Interviewer: What is the target, and where does the binder sit?

Designer: It is a HicB family antitoxin from Acidobacteriota. A nanobody is modelled against a site spanning strands, loops and a helical surface, with acidic and hydrophobic side chains. Every structure and binding effect here is computed rather than measured.

Interviewer: The target sequence is MKNVMKFGKYEAVISFDPDISMFRGEFIGLNGGADFYADSIAKLRKEGEISLRVFLDFAKEKNIEPMKRFSGQFVLRLKPEVHRKYAILAKSKNMSLNQVLATTLEKAAEAVD

The starting nanobody is QVQLQESGGGLVQAGGSLKLSCTASGLVDSIRTMGWFRQIARKKREFVASIMFIGDFTNYLDSVKGRFIISRDDAKNTLYLQMNSLKPEDTAVYYCAAALAYTKSRDPDYYNYWGQGTQVTVSS

In silico complex, binder last:
């Protein structure tokens, strides 16, 4: 089931809110937040465009970068047995642990499409 | 531009009631959601209640549900918060907020305009 709606370089996760019987969108990766609601998918895109415009105008007014920056660097905590398995795999392939993990994540990310 | 003006705060004994009002002016037709937040000392603003203008759907902080009632008078561009069975824990500065999009979020960052706040003090 597709649950991502694109607005240029911006993306929103779409869900159904059963408490109010409406579709919901929430923009991801913003320095701040913006969501939107509508009673149909056709109206939902229009509400998303409004919500995004409002957020971007706010960000410009406050001199805030609208999107979060991702350096690609972070701390990863794994179960010890998983850490060991990938360390062994990396050595068997003559690669660093970081290289094996990064390659694995890149392949998994392509499937997310 | 939207401007928000709160009123109705004050001192009340525990178990008492207060009704807060918030009058919106300016480009009020662009407002899609309004809500109340509260702030104690230097803590972050805490969500209290909101009303989404499509369907008048309301959302409440669990600890105030059943005691507080959010409502609006569209003809007067006024948001209300009826606060019943007040407890000392409800003591805070209460802020009216408006969002230009329909939102059910409890995060203050989803709201675009804010009032200056009204003090509510609940004595033992």
């Amino acid at each position: 089931m597709k649950n991502v709606m694109k607005f240029g370089k911006y993306e929103a996760v779409i869900s159904f809110d059963p408490d109010i019987s409406m579709f919901r969108g929430e923009f991801i990766g913003l320095n701040g937040g913006a969501d939107f609601y509508a009673d149909s998918i056709a109206k939902l895109r229009k509400e998303g465009e409004i919500s995004l415009r409002v957020f971007l105008d706010f960000a410009k007014e406050k001199n805030i970068e609208p999107m979060k920056r991702f350096s690609g660097q972070f701390v990863l905590r794994l179960k010890p047995e998983v850490h060991r398995k990938y360390a062994i795999l990396a050595k068997s392939k003559n690669m660093s642990l970081n290289q094996v993990l990064a390659t694995t994540l890149e392949k998994a990310a392509e499937a997310v499409d | 531009q939207v401007q928000l003006q709160e009123s109705g705060g004050g001192l009340v004994q525990a178990g008492g009631s207060l009704k807060l009002s918030c009058t919106a002016s300016g480009l009020v037709d662009s407002i899609r959601t309004m809500g109340w937040f509260r702030q104690i000392a230097r803590k972050k603003r805490e969500f209290v209640a909101s009303i989404m203008f499509i369907g008048d759907f309301t959302n409440y902080l669990d600890s105030v549900k059943g005691r507080f009632i959010i409502s609006r008078d569209d003809a007067k561009n006024t948001l209300y918060l009826q606060m019943n069975s007040l407890k000392p824990e409800d003591t805070a500065v209460y802020y009216c907020a408006a969002a230009l999009a329909y939102t059910k979020s409890r995060d203050p960052d989803y709201y675009n305009y804010w009032g200056q706040g009204t003090q509510v003090t609940v004595s033992s």

Numbering runs sequentially along each chain, without an antibody scheme. What happens with the nanobody swaps Y102W and Y110N?

Designer: They give a predicted loss. In CDR3, Tyr102 lies against target Tyr37 and Glu47, while Tyr110 hydrogen-bonds to target Glu26 and covers the Gly33 to Asp35 loop. The new design cannot be placed reliably, so its contacts are unknown. The start remains the running best.

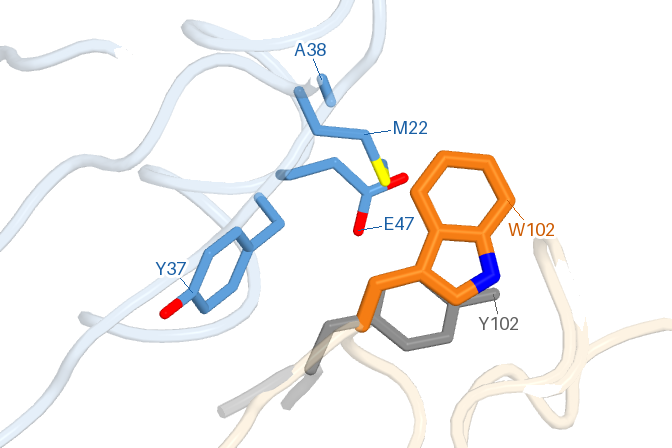
Y102W near target Tyr37 and Glu47, with the old side chain gray, the new one orange and target residues blue. In every panel, a dashed line is a polar contact in that particular model; only those that persist from model to model count as bonds in the text.

Interviewer: What about L100F with K104R?

Designer: Predicted binding is about unchanged. Phe100 meets target Val54 as leucine does. Lys104 forms salt bridges with target Asp17 and Asp19; arginine keeps the first and adds contact with target Ile20, perhaps an even trade. Neither swap is kept.

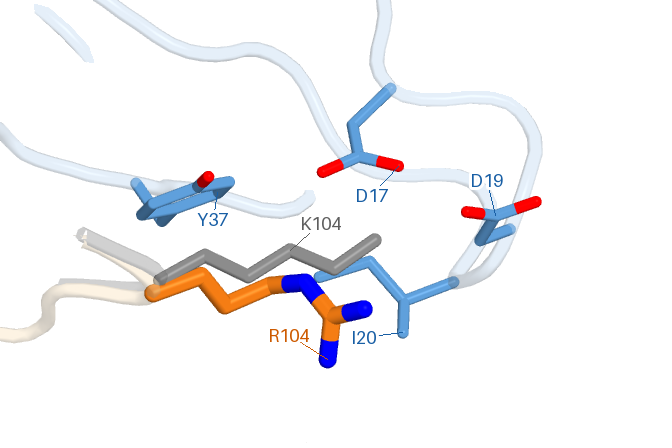
K104R with target Asp17, Asp19, Ile20 and Tyr37.

Interviewer: And R32Q with L100E?

Designer: The calculation strongly disfavors them, and offers no dependable pose. Glutamine lacks the charge that pairs CDR1's Arg32 with target Glu47, and glutamate brings a charge where leucine meets hydrophobic target Val54. Either could be costly.

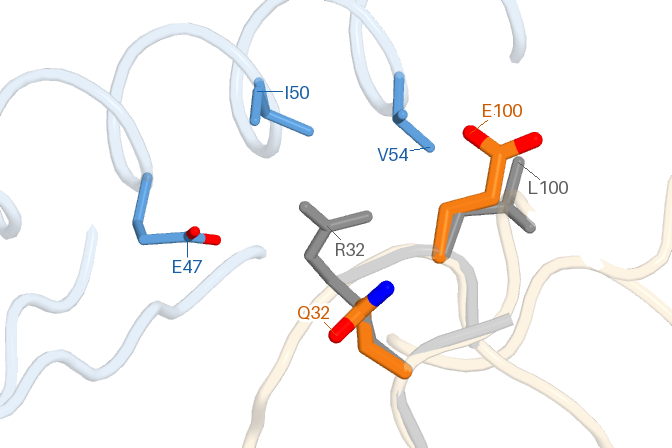
L100E and R32Q laid onto the earlier pose, near target Glu47, Ile50 and Val54.

Interviewer: How do R32H and Y102L fare?

Designer: This design is predicted to bind more weakly. Its placement is uncertain, but mostly neutral histidine probably weakens the salt bridge to target Glu47, and leucine offers no ring to target Tyr37.

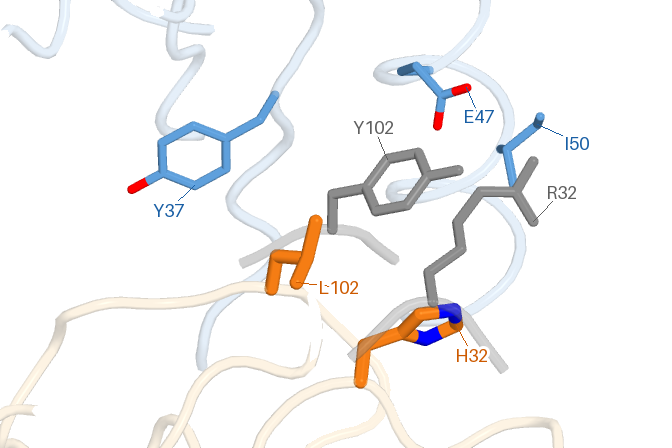
Y102L and R32H near target Tyr37, Glu47 and Ile50.

Interviewer: What do F57S and Y110W do?

Designer: The calculation rates them about level with the start, which stays. In CDR2, Ser57 only grazes target Ile20, where phenylalanine rests. Trp110 covers target Gly32 and Gly33 without tyrosine's bond to Glu26. The salt bridge to target Glu47 and a hydrogen bond to Asp35 also go. The contacts don't explain why this is tolerated.

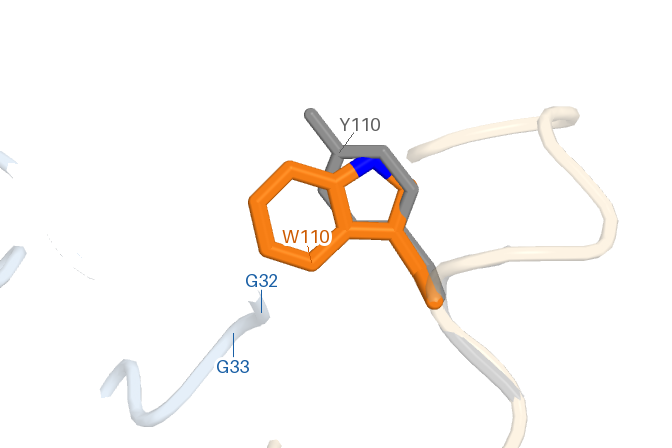
Y110W by target Gly32 and Gly33, with the old binder laid onto the new pose.

Interviewer: And A101T with S105Y?

Designer: They are predicted to destabilize the complex. In CDR3, Ala101 sits against target Ser51 and Ser105 brushes target Asp35. Larger side chains may crowd these spots, though the new geometry is too uncertain to tell.

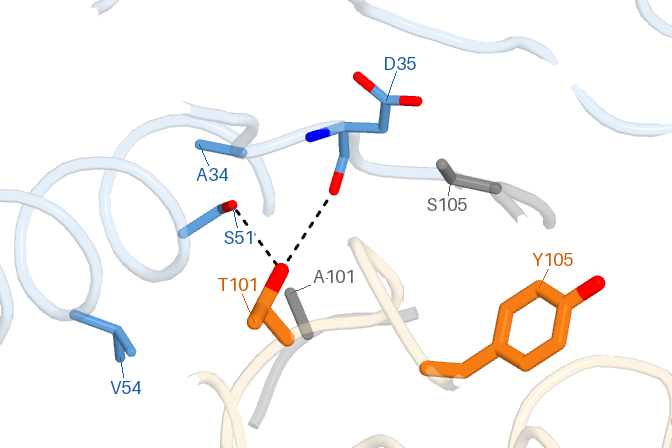
A101T and S105Y near target Ala34, Asp35, Ser51 and Val54.

Interviewer: What about I54Y and F57I, both in CDR2?

Designer: That is a predicted loss, without a trustworthy pose. Ile54 and Phe57 make hydrophobic contacts with target Met22 and Ile20 respectively, and reshaping both may spoil the fit.

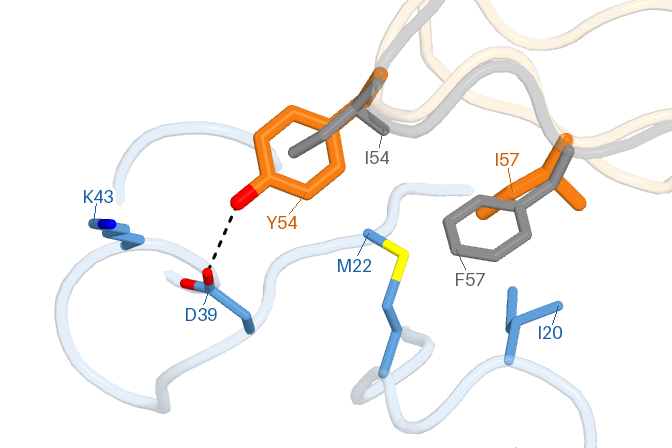
I54Y and F57I near target Ile20, Met22, Asp39 and Lys43.

Interviewer: How does L100V with N112D compare?

Designer: It is disfavored by the calculation. Leu100 rests on target Val54, which Asn112 just reaches. The new contacts are unresolved, but valine may be too short, and aspartate adds charge near a hydrophobic surface.

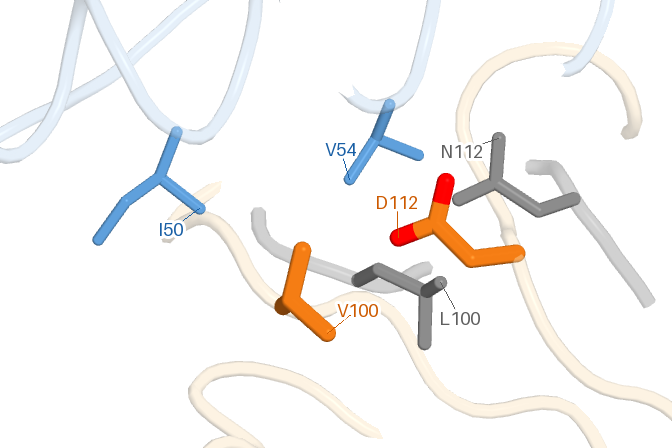
L100V and N112D beside target Ile50 and Val54.

Interviewer: And I54T with Y102H?

Designer: Weaker binding is predicted, with no clear placement. Both replacements are smaller and more polar, so they may cover target Met22 and Tyr37 less well than Ile54 and Tyr102 do.

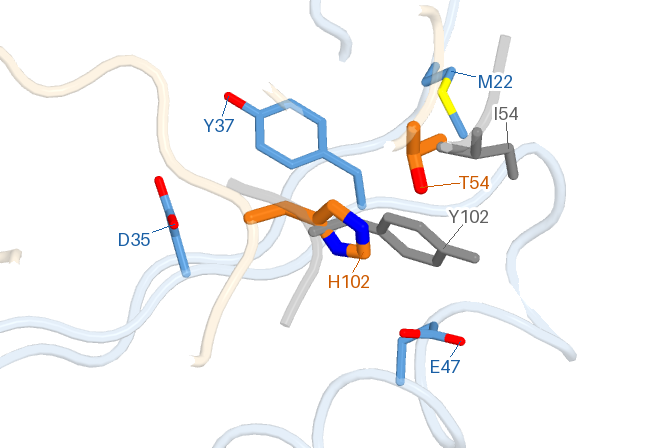
Y102H and I54T near target Met22, Asp35, Tyr37 and Glu47.

Interviewer: What comes of L100D with K104Y?

Designer: A large predicted loss. The pose is unreliable, but the likely costs are an acid facing target Val54 and the removal of the positive charge that pairs with target Asp17 and Asp19.

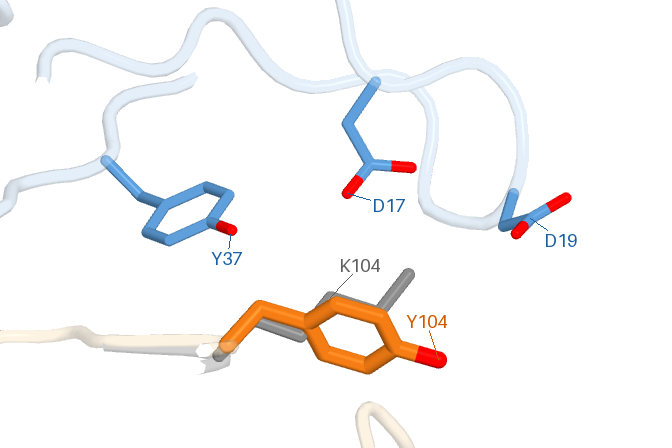
K104Y laid onto the earlier pose, beside target Asp17, Asp19 and Tyr37.

Interviewer: What about S30N with I54L?

Designer: They bring a large predicted gain, and this design becomes the running best. Leu54 keeps isoleucine's contact with target Met22 and also reaches Tyr37 and Ala38, perhaps because it branches farther from the backbone. Binder position 30 has no steady contact before or after. That points toward leucine, but the swaps aren't tested separately.

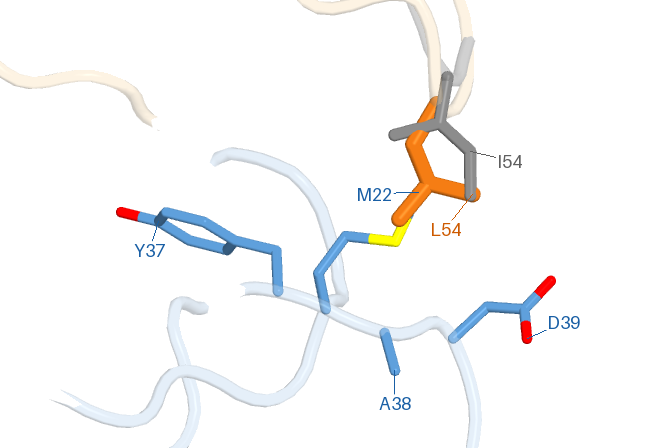
I54L with target Met22, Tyr37, Ala38 and Asp39.

Interviewer: From there, what do T103N and Y110K do?

Designer: They make little predicted difference and aren't kept. Asn103 loses threonine's hydrogen bond to target Asp35, while Lys110 trades tyrosine's loop packing for a hydrogen bond to the backbone of target Gly32. The binder shifts, losing the salt bridge to target Glu47 but gaining CDR2 contacts with target Asp19 and Ile20, which may compensate.

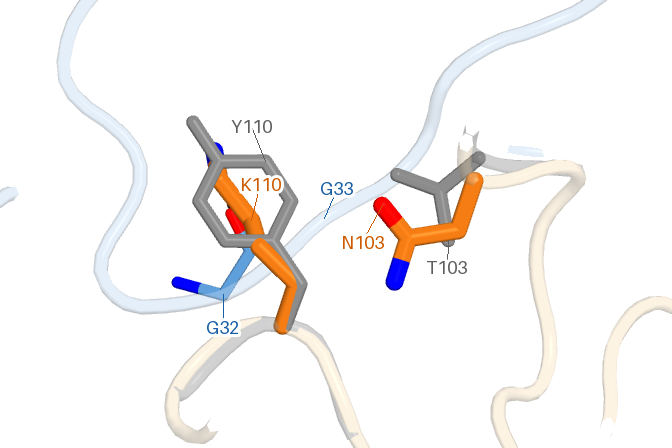
Y110K and T103N with target Gly32 and Gly33, the old binder laid onto the new pose.

Interviewer: And A101K with Y102S?

Designer: This pair is predicted to destabilize the complex greatly. No pose is convincing, but lysine may not fit where alanine meets target Ser51, and serine removes the ring lying against target Tyr37 and Glu47.

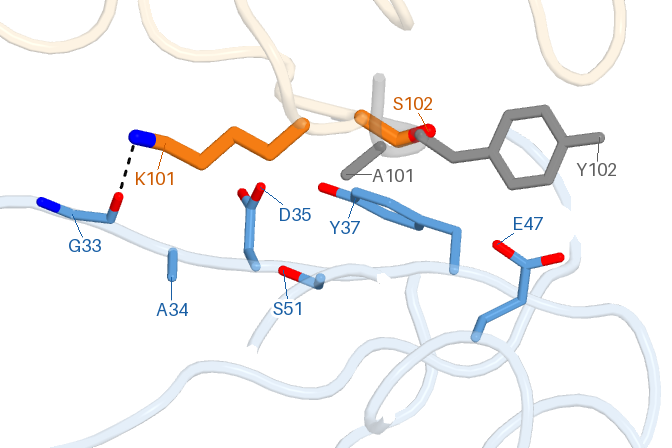
A101K and Y102S near target Asp35, Tyr37, Glu47 and Ser51.

Interviewer: How do R32K and L54Y fare?

Designer: The design is predicted to bind far more weakly. Lys32 preserves the salt bridge to target Glu47. Tyr54 still meets target Met22 and adds a hydrogen bond to Asp39, but loses leucine's packing against Tyr37 and Ala38. That packing may matter, though with Lys104 also gaining a salt bridge to target Asp19, the contacts hardly explain so large a drop.

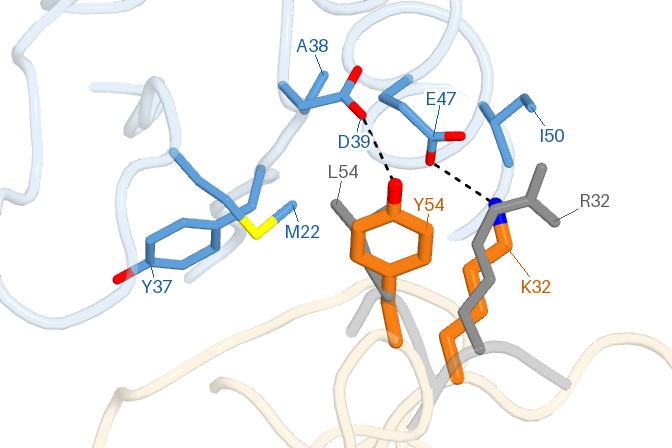
L54Y and R32K near target Met22, Tyr37, Ala38, Asp39 and Glu47.

Interviewer: What about G55R with Y110R?

Designer: This design is predicted to bind more tightly and becomes the running best. Gly55 has no steady contact, whereas Arg55 hydrogen-bonds to the backbone of target Ile20 and lies against Met22. Arg110 covers target Gly32 and Gly33 instead of Gly33 to Asp35. The binder shifts, adding CDR2 contacts with target Asp19 and Ile20 while giving up Ala38, Ser51 and the Glu47 salt bridge. A similar shift accompanies T103N and Y110K without a gain, so Arg55 may contribute, though it isn't isolated.

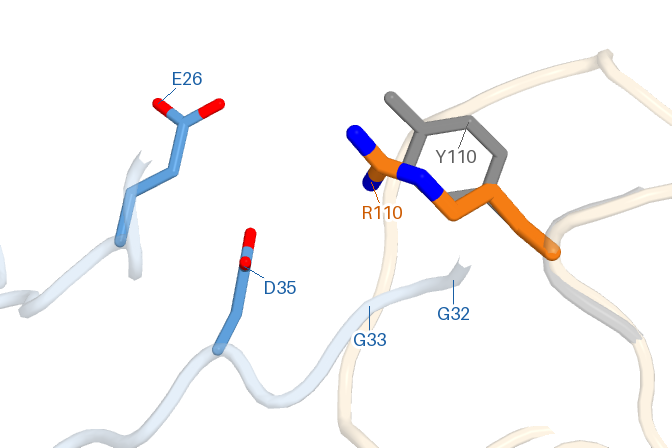
Y110R near target Glu26, Gly32, Gly33 and Asp35, with the old binder laid onto the new pose.

Interviewer: And K104D with Y113W?

Designer: They are strongly disfavored by the calculation, and the placement becomes uncertain. Asp104 would probably repel lysine's partners, target Asp17 and Asp19. Tryptophan may also disturb the contact between Tyr113 and target Phe58.

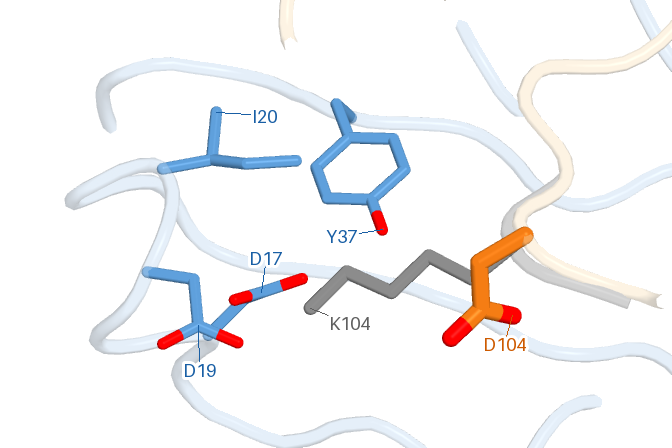
K104D laid onto the earlier pose, beside target Asp17, Asp19, Ile20 and Tyr37.

Interviewer: What do L100N and A101L do?

Designer: The result is a predicted loss. Leu100 packs against target Val54 and Phe58, while asparagine only skims Val54. Leu101 reaches target Ser51 and Val54 in place of alanine's contact with Ala34. Tyr113 also loses target Phe58, and Arg110 loses target Gly33. Poorer coverage of the helix is a plausible cause.

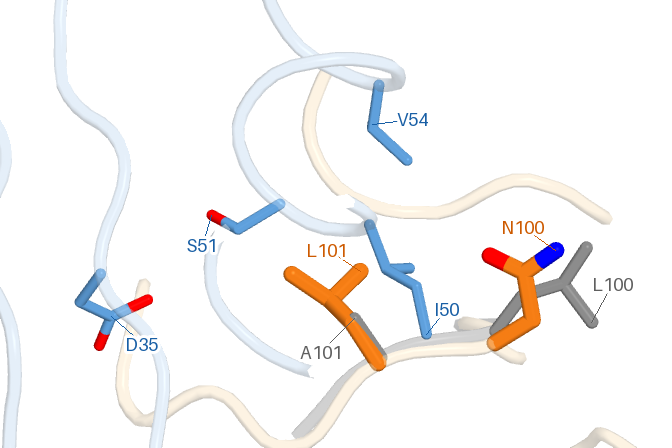
A101L and L100N near target Asp35, Ile50, Ser51 and Val54, with the old binder laid onto the new pose.

Interviewer: How about N30R with L54I?

Designer: Predicted binding holds about steady, so the running best stays. Asn30 now touches target Val54; arginine keeps that contact and adds a salt bridge to target Asp57. Ile54 retains target Ile20 and Met22 but loses Tyr37, and Arg110 loses target Gly33. These changes may cancel, or leucine may matter less in this pose.

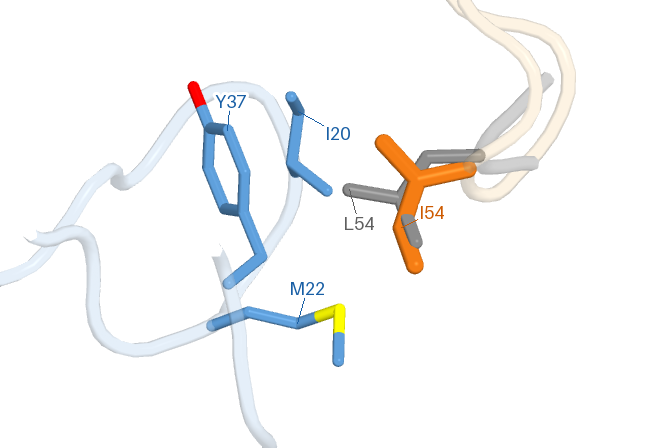
L54I with target Ile20, Met22 and Tyr37.

Interviewer: Which design comes out best overall?

Designer: The one carrying S30N, I54L, G55R and Y110R. It shows a large predicted gain over the start, with moderate confidence in its modelled interface.

Its sequence is QVQLQESGGGLVQAGGSLKLSCTASGLVDNIRTMGWFRQIARKKREFVASIMFLRDFTNYLDSVKGRFIISRDDAKNTLYLQMNSLKPEDTAVYYCAAALAYTKSRDPDRYNYWGQGTQVTVSS

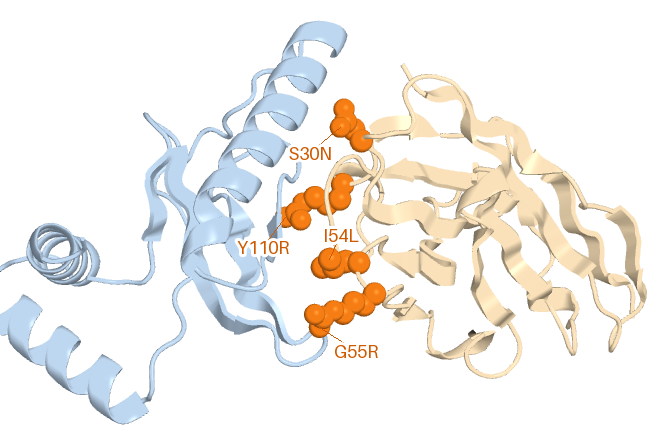
The whole final complex, target pale blue and binder pale orange, with side chains that differ from the start as orange spheres.

Interviewer: What does this target want from a binder?

Designer: The predictions favor a hydrophobic CDR2, with Met52, Leu54 and Phe57 over the patch formed by target Ile20, Met22 and Tyr37, and Arg55 reaching the target backbone. In CDR3, they favor a positive side chain at 104 for target Asp17 and Asp19, a sizeable hydrophobic one at 100 for target Val54 and Phe58, small Ala101, and Tyr102 against target Tyr37. Asn112 and Tyr113 also cover target Phe58. Binder position 110 accepts several long or aromatic side chains, and 57 tolerates serine in one pairing.

Designs are disfavored when they shorten binder position 100 or make it polar, remove the positive charge at 104, enlarge 101, replace Tyr102, or put tyrosine or threonine at 54. Because every swap comes paired with another, each of these preferences remains an inference.